This site on the cyanobacterial photosystem II protein Psb28 posed a mixed chemical problem: tryptophan, tyrosine and leucine lay along a helix among glutamates and arginines. An antibody Fv had to cover nonpolar surface while leaving the neighbouring charges either paired or exposed to water.

Target: MTARIQLAIGIDEEASDVKITRSKDGDTSVAVFFFESPNCMTGPNAATNEILGMYMIDEEGEIITRNVNAKFINGKSAGIEAIHKINGQYEWERFLRFMNRYAEANGMSLNKA

Starting Fv: VH: QVQLVQSGAEVKKPGASVKVSCKASGYTFTSDTISWVRQAPGQGLEWMGVIDILDFTNYAQKLQGRVTMTTDTSTSTAYMELRSLRSDDTAVYYCARPLTPSREVWGQGTTVTVSS VL: DIQMTQSPSSLSASVGDRVTITCRASEDVSKYVSWYQQKPGKAPKLLIYAADNLGTGVPSRFSGSGSGTDFTLTISSLQPEDFATYYCQQNNKGYTFGQGTKLEIK

Co-folded model of the target and the binder:
């Protein structure tokens, strides 16, 4: 199964930017995803798509964050920001496996922020 | 197919350092986290620390200040260096790819003997 | 740091017996406990991850349960090849292994 991200069910998205930070003690991490022109907000179903969160989907299952916010510049949609907080070593390693698969599937490189 | 191959056995004196290598073959090492675990003769498993694909490290509290874990992605090799060796550091040292939920991979082990 | 205390330290049982090994964490580790099997001279082998999920290729006679601080590994019908030492490991905050349980087959 190809690693993918969805904001609306069934609609694949390509992140414009991902920034990852990790606490000094290694117990917590935050990943901030930005989608400049998300597919779910364009095309014929834009007005009817319900954005309930960000779904990170791969062969191991789903990782979900509900912290998803619209961004506006000069009153116009500038994209969507999703914030995923990761607690603990197990979930951090699970998230990194997803990110590596997603980056490979989309021809991206992962680099330390 | 997928393997972690470690460097050979070492004999060291107290106060010296040791650097164990762990080379991945059959897959891209940069796709997984590498954990280091040791086992003294007749004793249980002791986790030493972990290094991830972004080079973040997390070390066992007991070893903070004495251990450094690094990677060289160009050679798919992870390294664990333990400094200021003591006799109770005598152990078999393993590298491992954590595999939850996938199949885990362990290196063959590297025996480090610290004796006067 | 989190301590993991296993019970019993050693155990003797016969082929066909049901065997239970427990592990207690010093603080809440949610579901993030793994169980490993180690035979003499070999690297450990993953049996159970995230408390109750079987590792790849692990026989269904192995099962795990628990959440929070109390965790159990069960072998439903002991086989001769199950003679080994078993370790729990929390992997929520760093990693910590229990001290091990040596299982001997009568």
């Amino acid at each position: 199964m190809t690693a993918r991200i969805q904001l609306a069910i069934g609609i694949d998205e390509e992140a414009s930017d991902v920034k990852i930070t990790r606490s000094k003690d290694g117990d917590t991490s935050v990943a901030v995803f930005f989608f400049e022109s998300p597919n779910c907000m364009t095309g014929p179903n834009a007005a009817t798509n319900e954005i309930l969160g960000m779904y990170m989907i791969d062969e191991e299952g789903e990782i979900i964050t509900r912290n998803v916010n619209a961004k506006f510049i000069n009153g116009k949609s500038a994209g969507i920001e999703a914030i995923h907080k990761i607690n603990g070593q197990y979930e951090w390693e699970r998230f990194l496996r997803f990110m590596n698969r997603y980056a490979e599937a989309n021809g991206m490189s992962l680099n330390k922020a | 197919q997928v393997q972690l191959v470690q460097s050979g056995a070492e004999v060291k004196k107290p106060g010296a350092s040791v650097k164990v290598s762990c080379k991945a073959s059959g897959y891209t090492f940069t796709s997984d986290t590498i954990s280091w675990v040791r086992q003294a003769p007749g004793q249980g498993l002791e986790w030493m620390g972990v290094i991830d694909i972004l080079d973040f490290t997390n070390y066992a509290q007991k070893l903070q200040g004495r251990v450094t874990m690094t990677t060289d992605t160009s050679t798919s090799t992870a390294y664990m260096e333990l400094r200021s060796l003591r006799s109770d550091d005598t152990a078999v040292y393993y590298c491992a790819r954590p595999l939850t939920p996938s199949r885990e991979v362990w290196g063959q082990g590297t025996t480090v003997t610290v004796s006067s | 740091d989190i301590q993991m205390t296993q019970s019993p330290s050693s155990l003797s049982a016969s082929v066909g017996d049901r065997v239970t090994i427990t592990c207690r964490a010093s603080e809440d580790v949610s579901k993030y406990v793994s169980w490993y099997q180690q035979k003499p001279g070999k690297a450990p082998k993953l049996l159970i991850y995230a408390a109750d999920n079987l590792g790849t290729g692990v026989p269904s006679r192995f099962s795990g349960s628990g959440s929070g601080t109390d965790f159990t590994l069960t072998i439903s019908s002991l086989q001769p090849e199950d003679f080994a030492t078993y370790y729990c490991q929390q992997n929520n905050k760093g990693y910590t292994f229990g001290q091990g349980t040596k299982l001997e087959i009568k």

All structures and outcomes here were computed, and none was checked by experiment. Numbering is sequential along each chain, rather than by an antibody scheme. Binder residues are marked heavy-chain or light-chain, and unmarked residues are the target's.

## Step 1: CDR-H1 and CDR-H2

The first variant had tyrosine in place of heavy-chain Ser31, which grazed Asn100, and tryptophan in place of heavy-chain Leu54, which sat against Ile20, Trp92, Leu96, Leu110 and Asn111. Predicted affinity decreased relative to the starting design.

The tyrosine found no steady partner. The tryptophan reached most of the same patch, but two nearby binder residues lost contacts, suggesting that its bulk disturbed the loop.

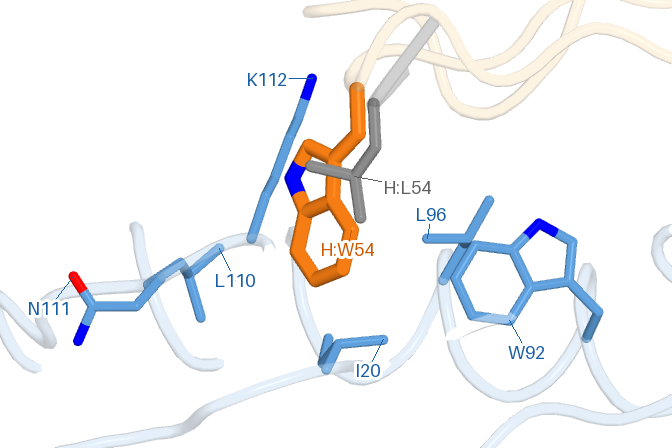
Tryptophan (orange) in place of heavy-chain Leu54 (gray), with target residues including Trp92, Leu96 and Leu110 in blue. Throughout, dashed lines are the polar contacts of just the one model drawn; the text goes by what most predictions agree on, which may be fewer bonds.

## Step 2: CDR-H2 and CDR-H3

Next came methionine in place of heavy-chain Phe56, which lay against Arg22, Trp92 and Lys112, and proline in place of heavy-chain Thr100, which only brushed Arg97. The consequence was weakened predicted binding.

The proline met Glu60 and Arg97, but the methionine hardly reached even Arg22. A flexible chain was probably a poor replacement for a flat ring.

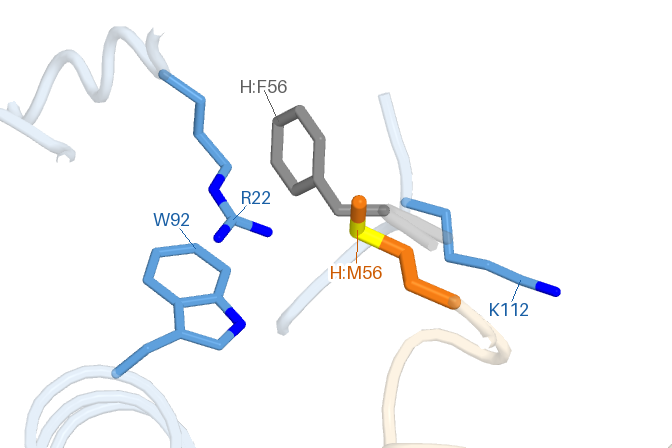
Methionine in place of heavy-chain Phe56, with target Arg22, Trp92 and Lys112.

## Step 3: Neighbours in CDR-H2

This step put leucine in place of heavy-chain Asp55, at the fringe of Lys112, and tryptophan in place of heavy-chain Phe56, against Arg22, Trp92 and Lys112. For modelled complex formation it made essentially no difference, so the starting design stayed.

The tryptophan kept all three partners and the leucine remained peripheral, suggesting that another aromatic ring could serve.

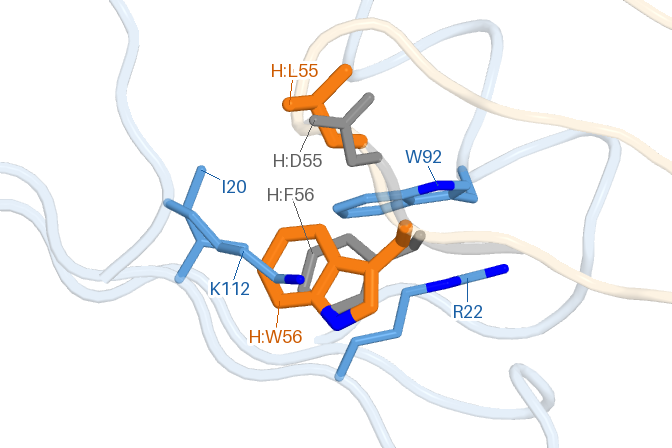
Leucine and tryptophan in place of heavy-chain Asp55 and Phe56, with target Arg22, Trp92 and Lys112.

## Step 4: CDR-H1 and CDR-L3

Isoleucine went in place of heavy-chain Thr33, which touched Glu93, and lysine in place of light-chain Tyr95, which rested on Gln89 and hydrogen-bonded to Glu93. The pair made for a better predicted binder and was carried forward.

The lysine formed a salt bridge with Glu93, while the isoleucine touched both Glu93 and Leu96. Charge pairing, added nonpolar contact or both could have helped.

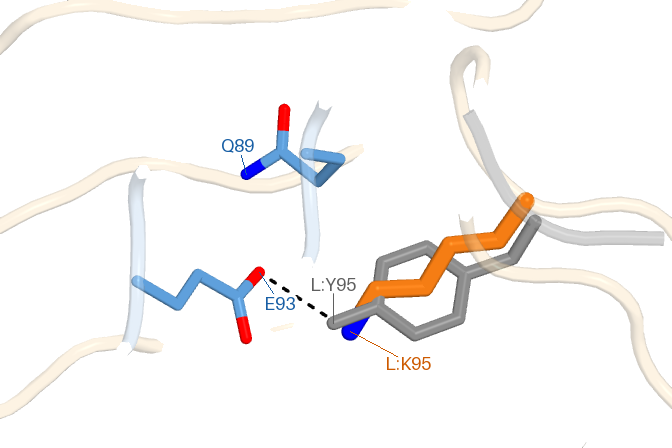
Lysine in place of light-chain Tyr95, with target Gln89 and Glu93.

## Step 5: CDR-H2 and CDR-L3

This variant carried leucine in place of heavy-chain Phe56, the ring against Arg22, Trp92 and Lys112, and lysine in place of light-chain Gly94, which skimmed Gln89. Computed affinity fell below that of the best design so far.

The leucine kept the same partners and the lysine gained a salt bridge to Asp27, although light-chain Tyr32 lost its packing against Glu91. The contacts did not clearly explain the drop.

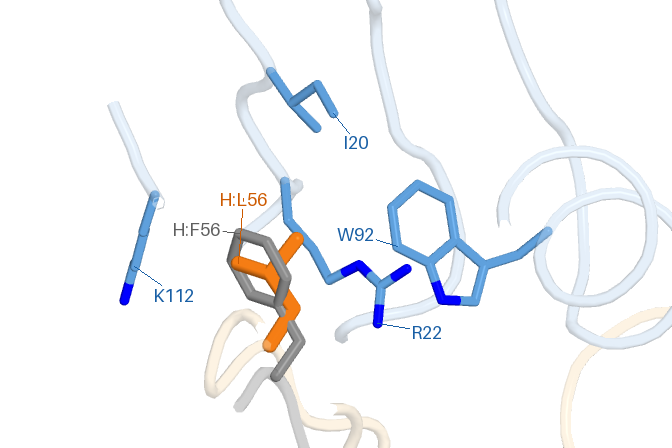
Leucine in place of heavy-chain Phe56, with target Arg22, Trp92 and Lys112.

## Step 6: Two aromatic substitutions

Phenylalanine went in place of heavy-chain Ile53, which touched Leu96 and Asn100, and tyrosine in place of light-chain Asn92, whose backbone hydrogen-bonded to that of Gln89. Predicted binding was roughly preserved, and neither substitution was kept.

The phenylalanine traded Asn100 for Leu110. The tyrosine added contact with Gly88 and retained the backbone bond, which apparently did not require asparagine.

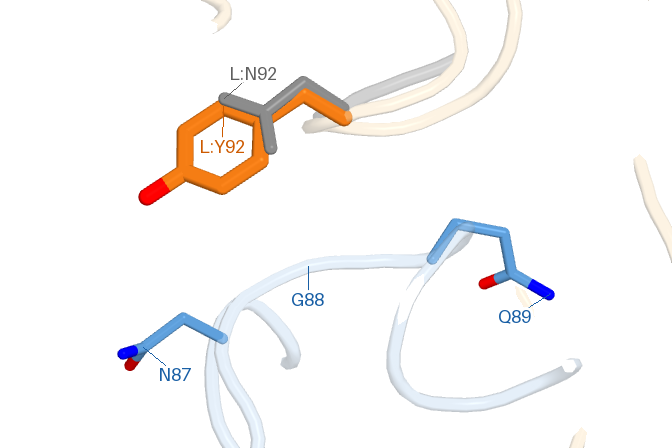
Tyrosine in place of light-chain Asn92, with target Asn87, Gly88 and Gln89.

## Step 7: Two polar substitutions

Here asparagine stood in place of heavy-chain Phe56, which covered Arg22, Trp92 and Lys112, and aspartate in place of light-chain Asn91, a backbone partner of Tyr90. The predicted consequence for complex formation was a loss.

The aspartate kept the backbone bond and packed against Tyr90, but the new asparagine scarcely met Trp92. Removing the ring was again a plausible cost.

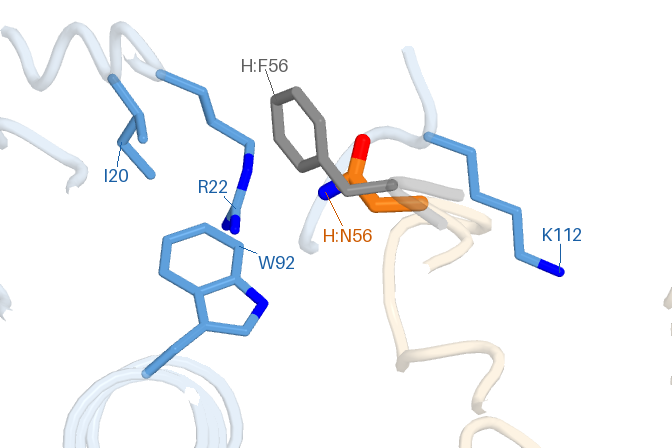
Asparagine in place of heavy-chain Phe56, with target Arg22, Trp92 and Lys112.

## Step 8: The CDR-H3 prolines

Arginine went in place of heavy-chain Pro98, which grazed Glu93, and aspartate in place of heavy-chain Pro101, which lay against Glu60 and Arg97. Together they made for a better modelled binder, which became the best design so far.

The aspartate formed a salt bridge with Arg97 and hydrogen-bonded to Tyr90 and, through backbone, to Glu60. These bonds may have outweighed repulsion from Glu60's charge. The arginine made only glancing contacts, though removing either proline could have let the loop resettle.

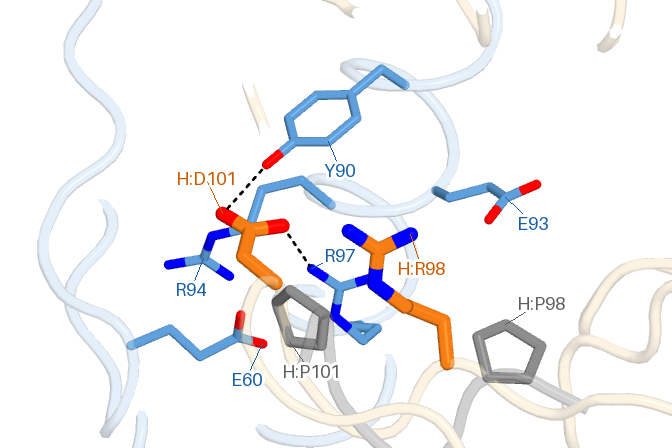
Arginine and aspartate in place of heavy-chain Pro98 and Pro101, with target Glu60, Tyr90, Glu93 and Arg97.

## Step 9: Heavy-chain positions 54 and 101

This variant had phenylalanine in place of heavy-chain Leu54, against Trp92, Leu96, Leu110 and Asn111, and threonine in place of heavy-chain Asp101, bonded to Glu60, Tyr90 and Arg97. Expected affinity decreased relative to the best design so far.

The phenylalanine touched more of the target, but the threonine merely rested on Arg97. Losing the salt bridge and hydrogen bonds probably mattered, though the ring may also have fitted poorly.

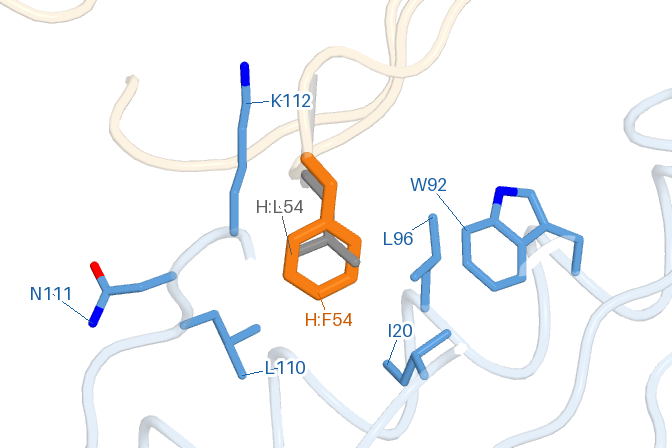
Phenylalanine in place of heavy-chain Leu54, with target Ile20, Trp92, Leu96 and Leu110.

## Step 10: Two shorter side chains

Valine went in place of heavy-chain Ile53, which spanned Leu96 and Asn100, and asparagine in place of heavy-chain Arg98, which brushed Tyr90, Glu93 and Arg97. Modelled binding weakened as a result.

The valine kept only Leu96, the asparagine just grazed Arg97, and CDR-H3 lost contacts with Glu60. The arginine may have supported that loop indirectly.

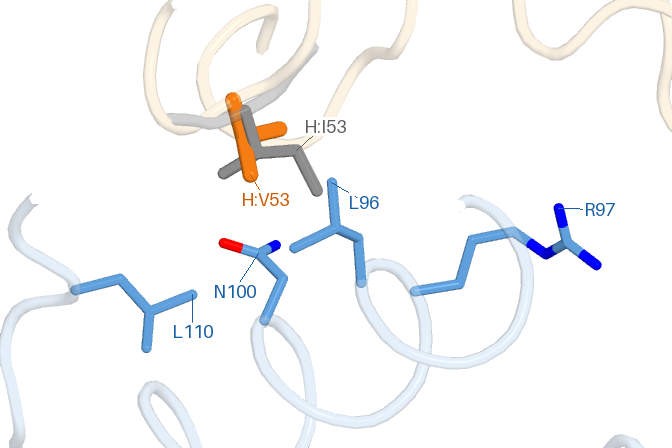
Valine in place of heavy-chain Ile53, with target Leu96 and Asn100.

## Step 11: Two glutamates

Glutamate went in place of both heavy-chain Leu54, on the patch around Trp92, Leu96 and Leu110, and heavy-chain Thr100, now against Glu60. For complex formation, the prediction was a loss.

The first glutamate gave up the packing for a backbone hydrogen bond with Lys112, and the second sat near Glu59 while still touching Glu60. Negative charge likely suited neither the nonpolar patch nor the acidic loop.

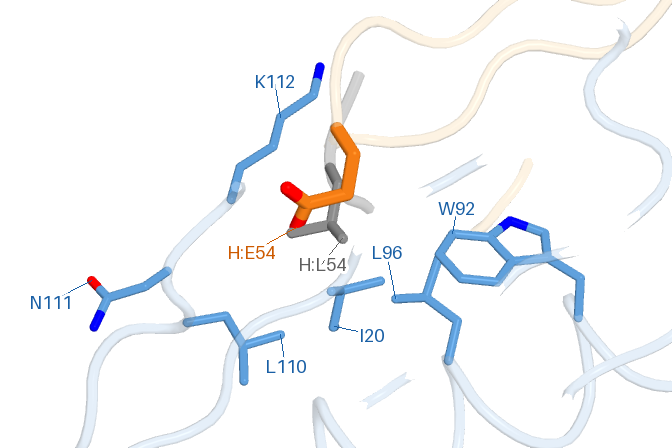
Glutamate in place of heavy-chain Leu54, with target Trp92, Leu96, Leu110 and Lys112.

## Step 12: Heavy-chain 53 and light-chain 91

Next came tryptophan in place of heavy-chain Ile53, beside Leu96 and Asn100, and valine in place of light-chain Asn91, which held Tyr90 by packing and a backbone bond. They made for a worse predicted binder.

Both kept their partners, and the tryptophan added Met99 and Leu110. However, heavy-chain Leu54 lost Leu96 and light-chain Lys93 lost a salt bridge to Asp27, perhaps because the fit had to adjust.

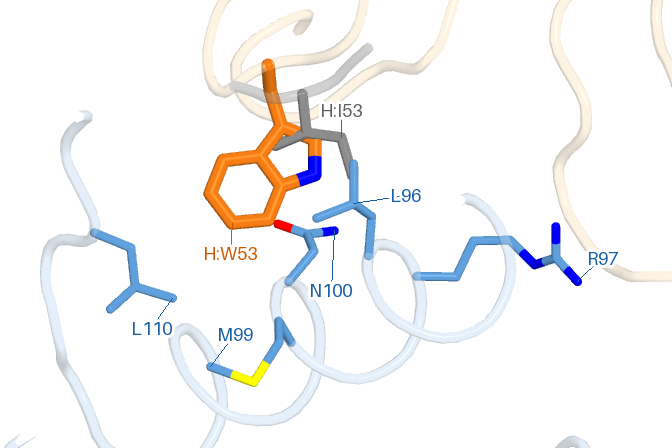
Tryptophan in place of heavy-chain Ile53, with target Leu96, Met99, Asn100 and Leu110.

## Step 13: CDR-L1 and CDR-L3

This variant had arginine in place of light-chain Tyr32, which lay against Tyr90 and Glu91 and hydrogen-bonded to the latter, and asparagine in place of light-chain Gly94, marginally touching Gln89. Predicted affinity fell far below that of the best design so far.

The arginine kept Tyr90 and formed a salt bridge with Glu91, while the asparagine stayed marginal. Across the interface, heavy-chain Ile53 and Leu54 both lost Leu96, suggesting a disturbed fit that the charge pair could not offset.

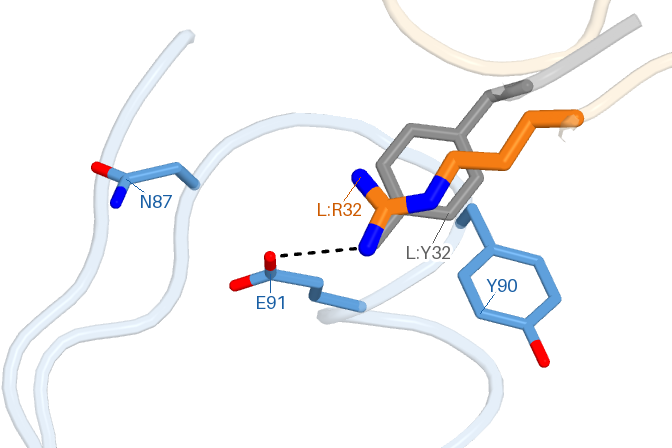
Arginine in place of light-chain Tyr32, with target Asn87, Tyr90 and Glu91.

## Step 14: Heavy-chain 54 and light-chain 92

Histidine went in place of heavy-chain Leu54, against Trp92, Leu96, Leu110 and Asn111, and phenylalanine in place of light-chain Asn92, the backbone partner of Gln89. The consequence was weaker computed binding.

The phenylalanine kept that bond and touched Asn87 and Gly88. The histidine held Leu110 and hydrogen-bonded to Asn100 but left Trp92 and Leu96, and its neighbours lost contacts too. It was probably too polar for this patch.

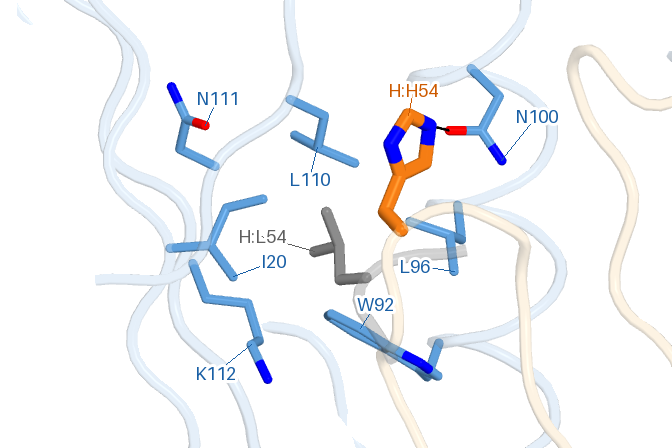
Histidine in place of heavy-chain Leu54, with target Trp92, Leu96, Asn100 and Leu110.

## Step 15: Heavy-chain 33 and light-chain 91

This step put phenylalanine in place of heavy-chain Ile33, by now packing only against Glu93, and alanine in place of light-chain Asn91, the partner of Tyr90. The modelled effect on complex formation was a loss.

The ring added Trp92 and Leu96, and the alanine preserved the interactions with Tyr90, so the contacts left this result unexplained.

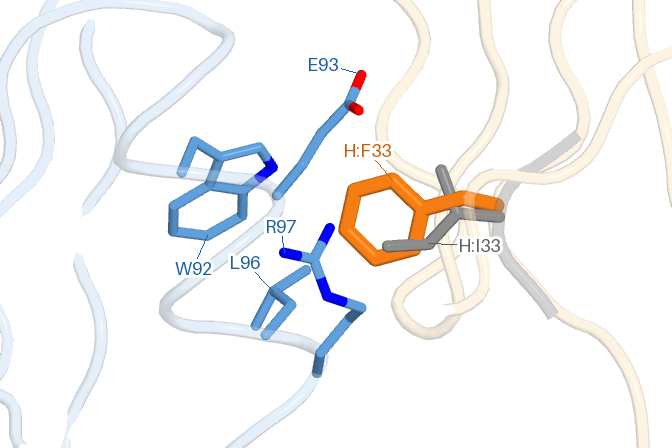
Phenylalanine in place of heavy-chain Ile33, with target Trp92, Glu93 and Leu96.

## Step 16: Heavy-chain positions 52 and 53

Threonine went in place of heavy-chain Asp52, which hydrogen-bonded to Trp92 and touched Leu96, and arginine in place of heavy-chain Ile53, against Leu96 and Asn100. They made for a far worse predicted binder.

Neither new residue held a steady contact, heavy-chain Leu54 left its nonpolar partners, and the Fv shifted on the target. This stretch of CDR-H2 had probably anchored the complex.

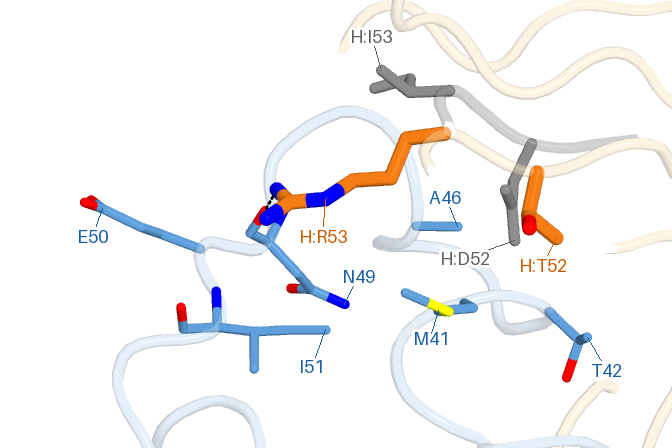
Threonine and arginine in place of heavy-chain Asp52 and Ile53, with the old binder overlaid on the new pose and target residues including Met41, Asn49 and Glu50.

## What the predictions favored

The overall best design came from step 8, with a confidently modelled interface and far better predicted binding than the start. It carried isoleucine, arginine and aspartate in place of heavy-chain Thr33, Pro98 and Pro101, and lysine in place of light-chain Tyr95.

Final Fv: VH: QVQLVQSGAEVKKPGASVKVSCKASGYTFTSDIISWVRQAPGQGLEWMGVIDILDFTNYAQKLQGRVTMTTDTSTSTAYMELRSLRSDDTAVYYCARRLTDSREVWGQGTTVTVSS VL: DIQMTQSPSSLSASVGDRVTITCRASEDVSKYVSWYQQKPGKAPKLLIYAADNLGTGVPSRFSGSGSGTDFTLTISSLQPEDFATYYCQQNNKGKTFGQGTKLEIK

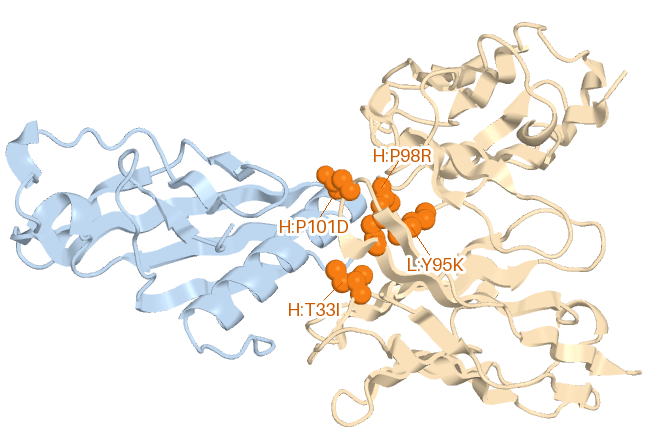
The whole final complex, with the target pale blue, the binder pale orange and side chains that differ from the start as orange spheres.

Because substitutions came in pairs, preferences at single positions remained inferences. The predictions favored a CDR-H2 anchor around Trp92 and Leu96: heavy-chain Asp52 for its hydrogen bond, nonpolar heavy-chain Ile53 and Leu54, and an aromatic ring at heavy-chain 56. Phenylalanine also appeared tolerable at heavy-chain 53.

Around that anchor, they favored light-chain Lys95 and heavy-chain Ile33 at Glu93, and heavy-chain Asp101, accompanied by heavy-chain Arg98, at Arg97 and Tyr90. Light-chain Tyr32 covered Tyr90 and Glu91, light-chain Asn91 and Asn92 supplied backbone bonds, and light-chain Lys93 paired with Asp27.

The predictions argued against bulky or polar side chains at heavy-chain 54, acid facing Glu59, replacing light-chain Asn91, and removing the rings of heavy-chain Phe56 or light-chain Tyr32. Extra contacts were not enough when they came with a loosened CDR-H2 grip on Trp92 and Leu96.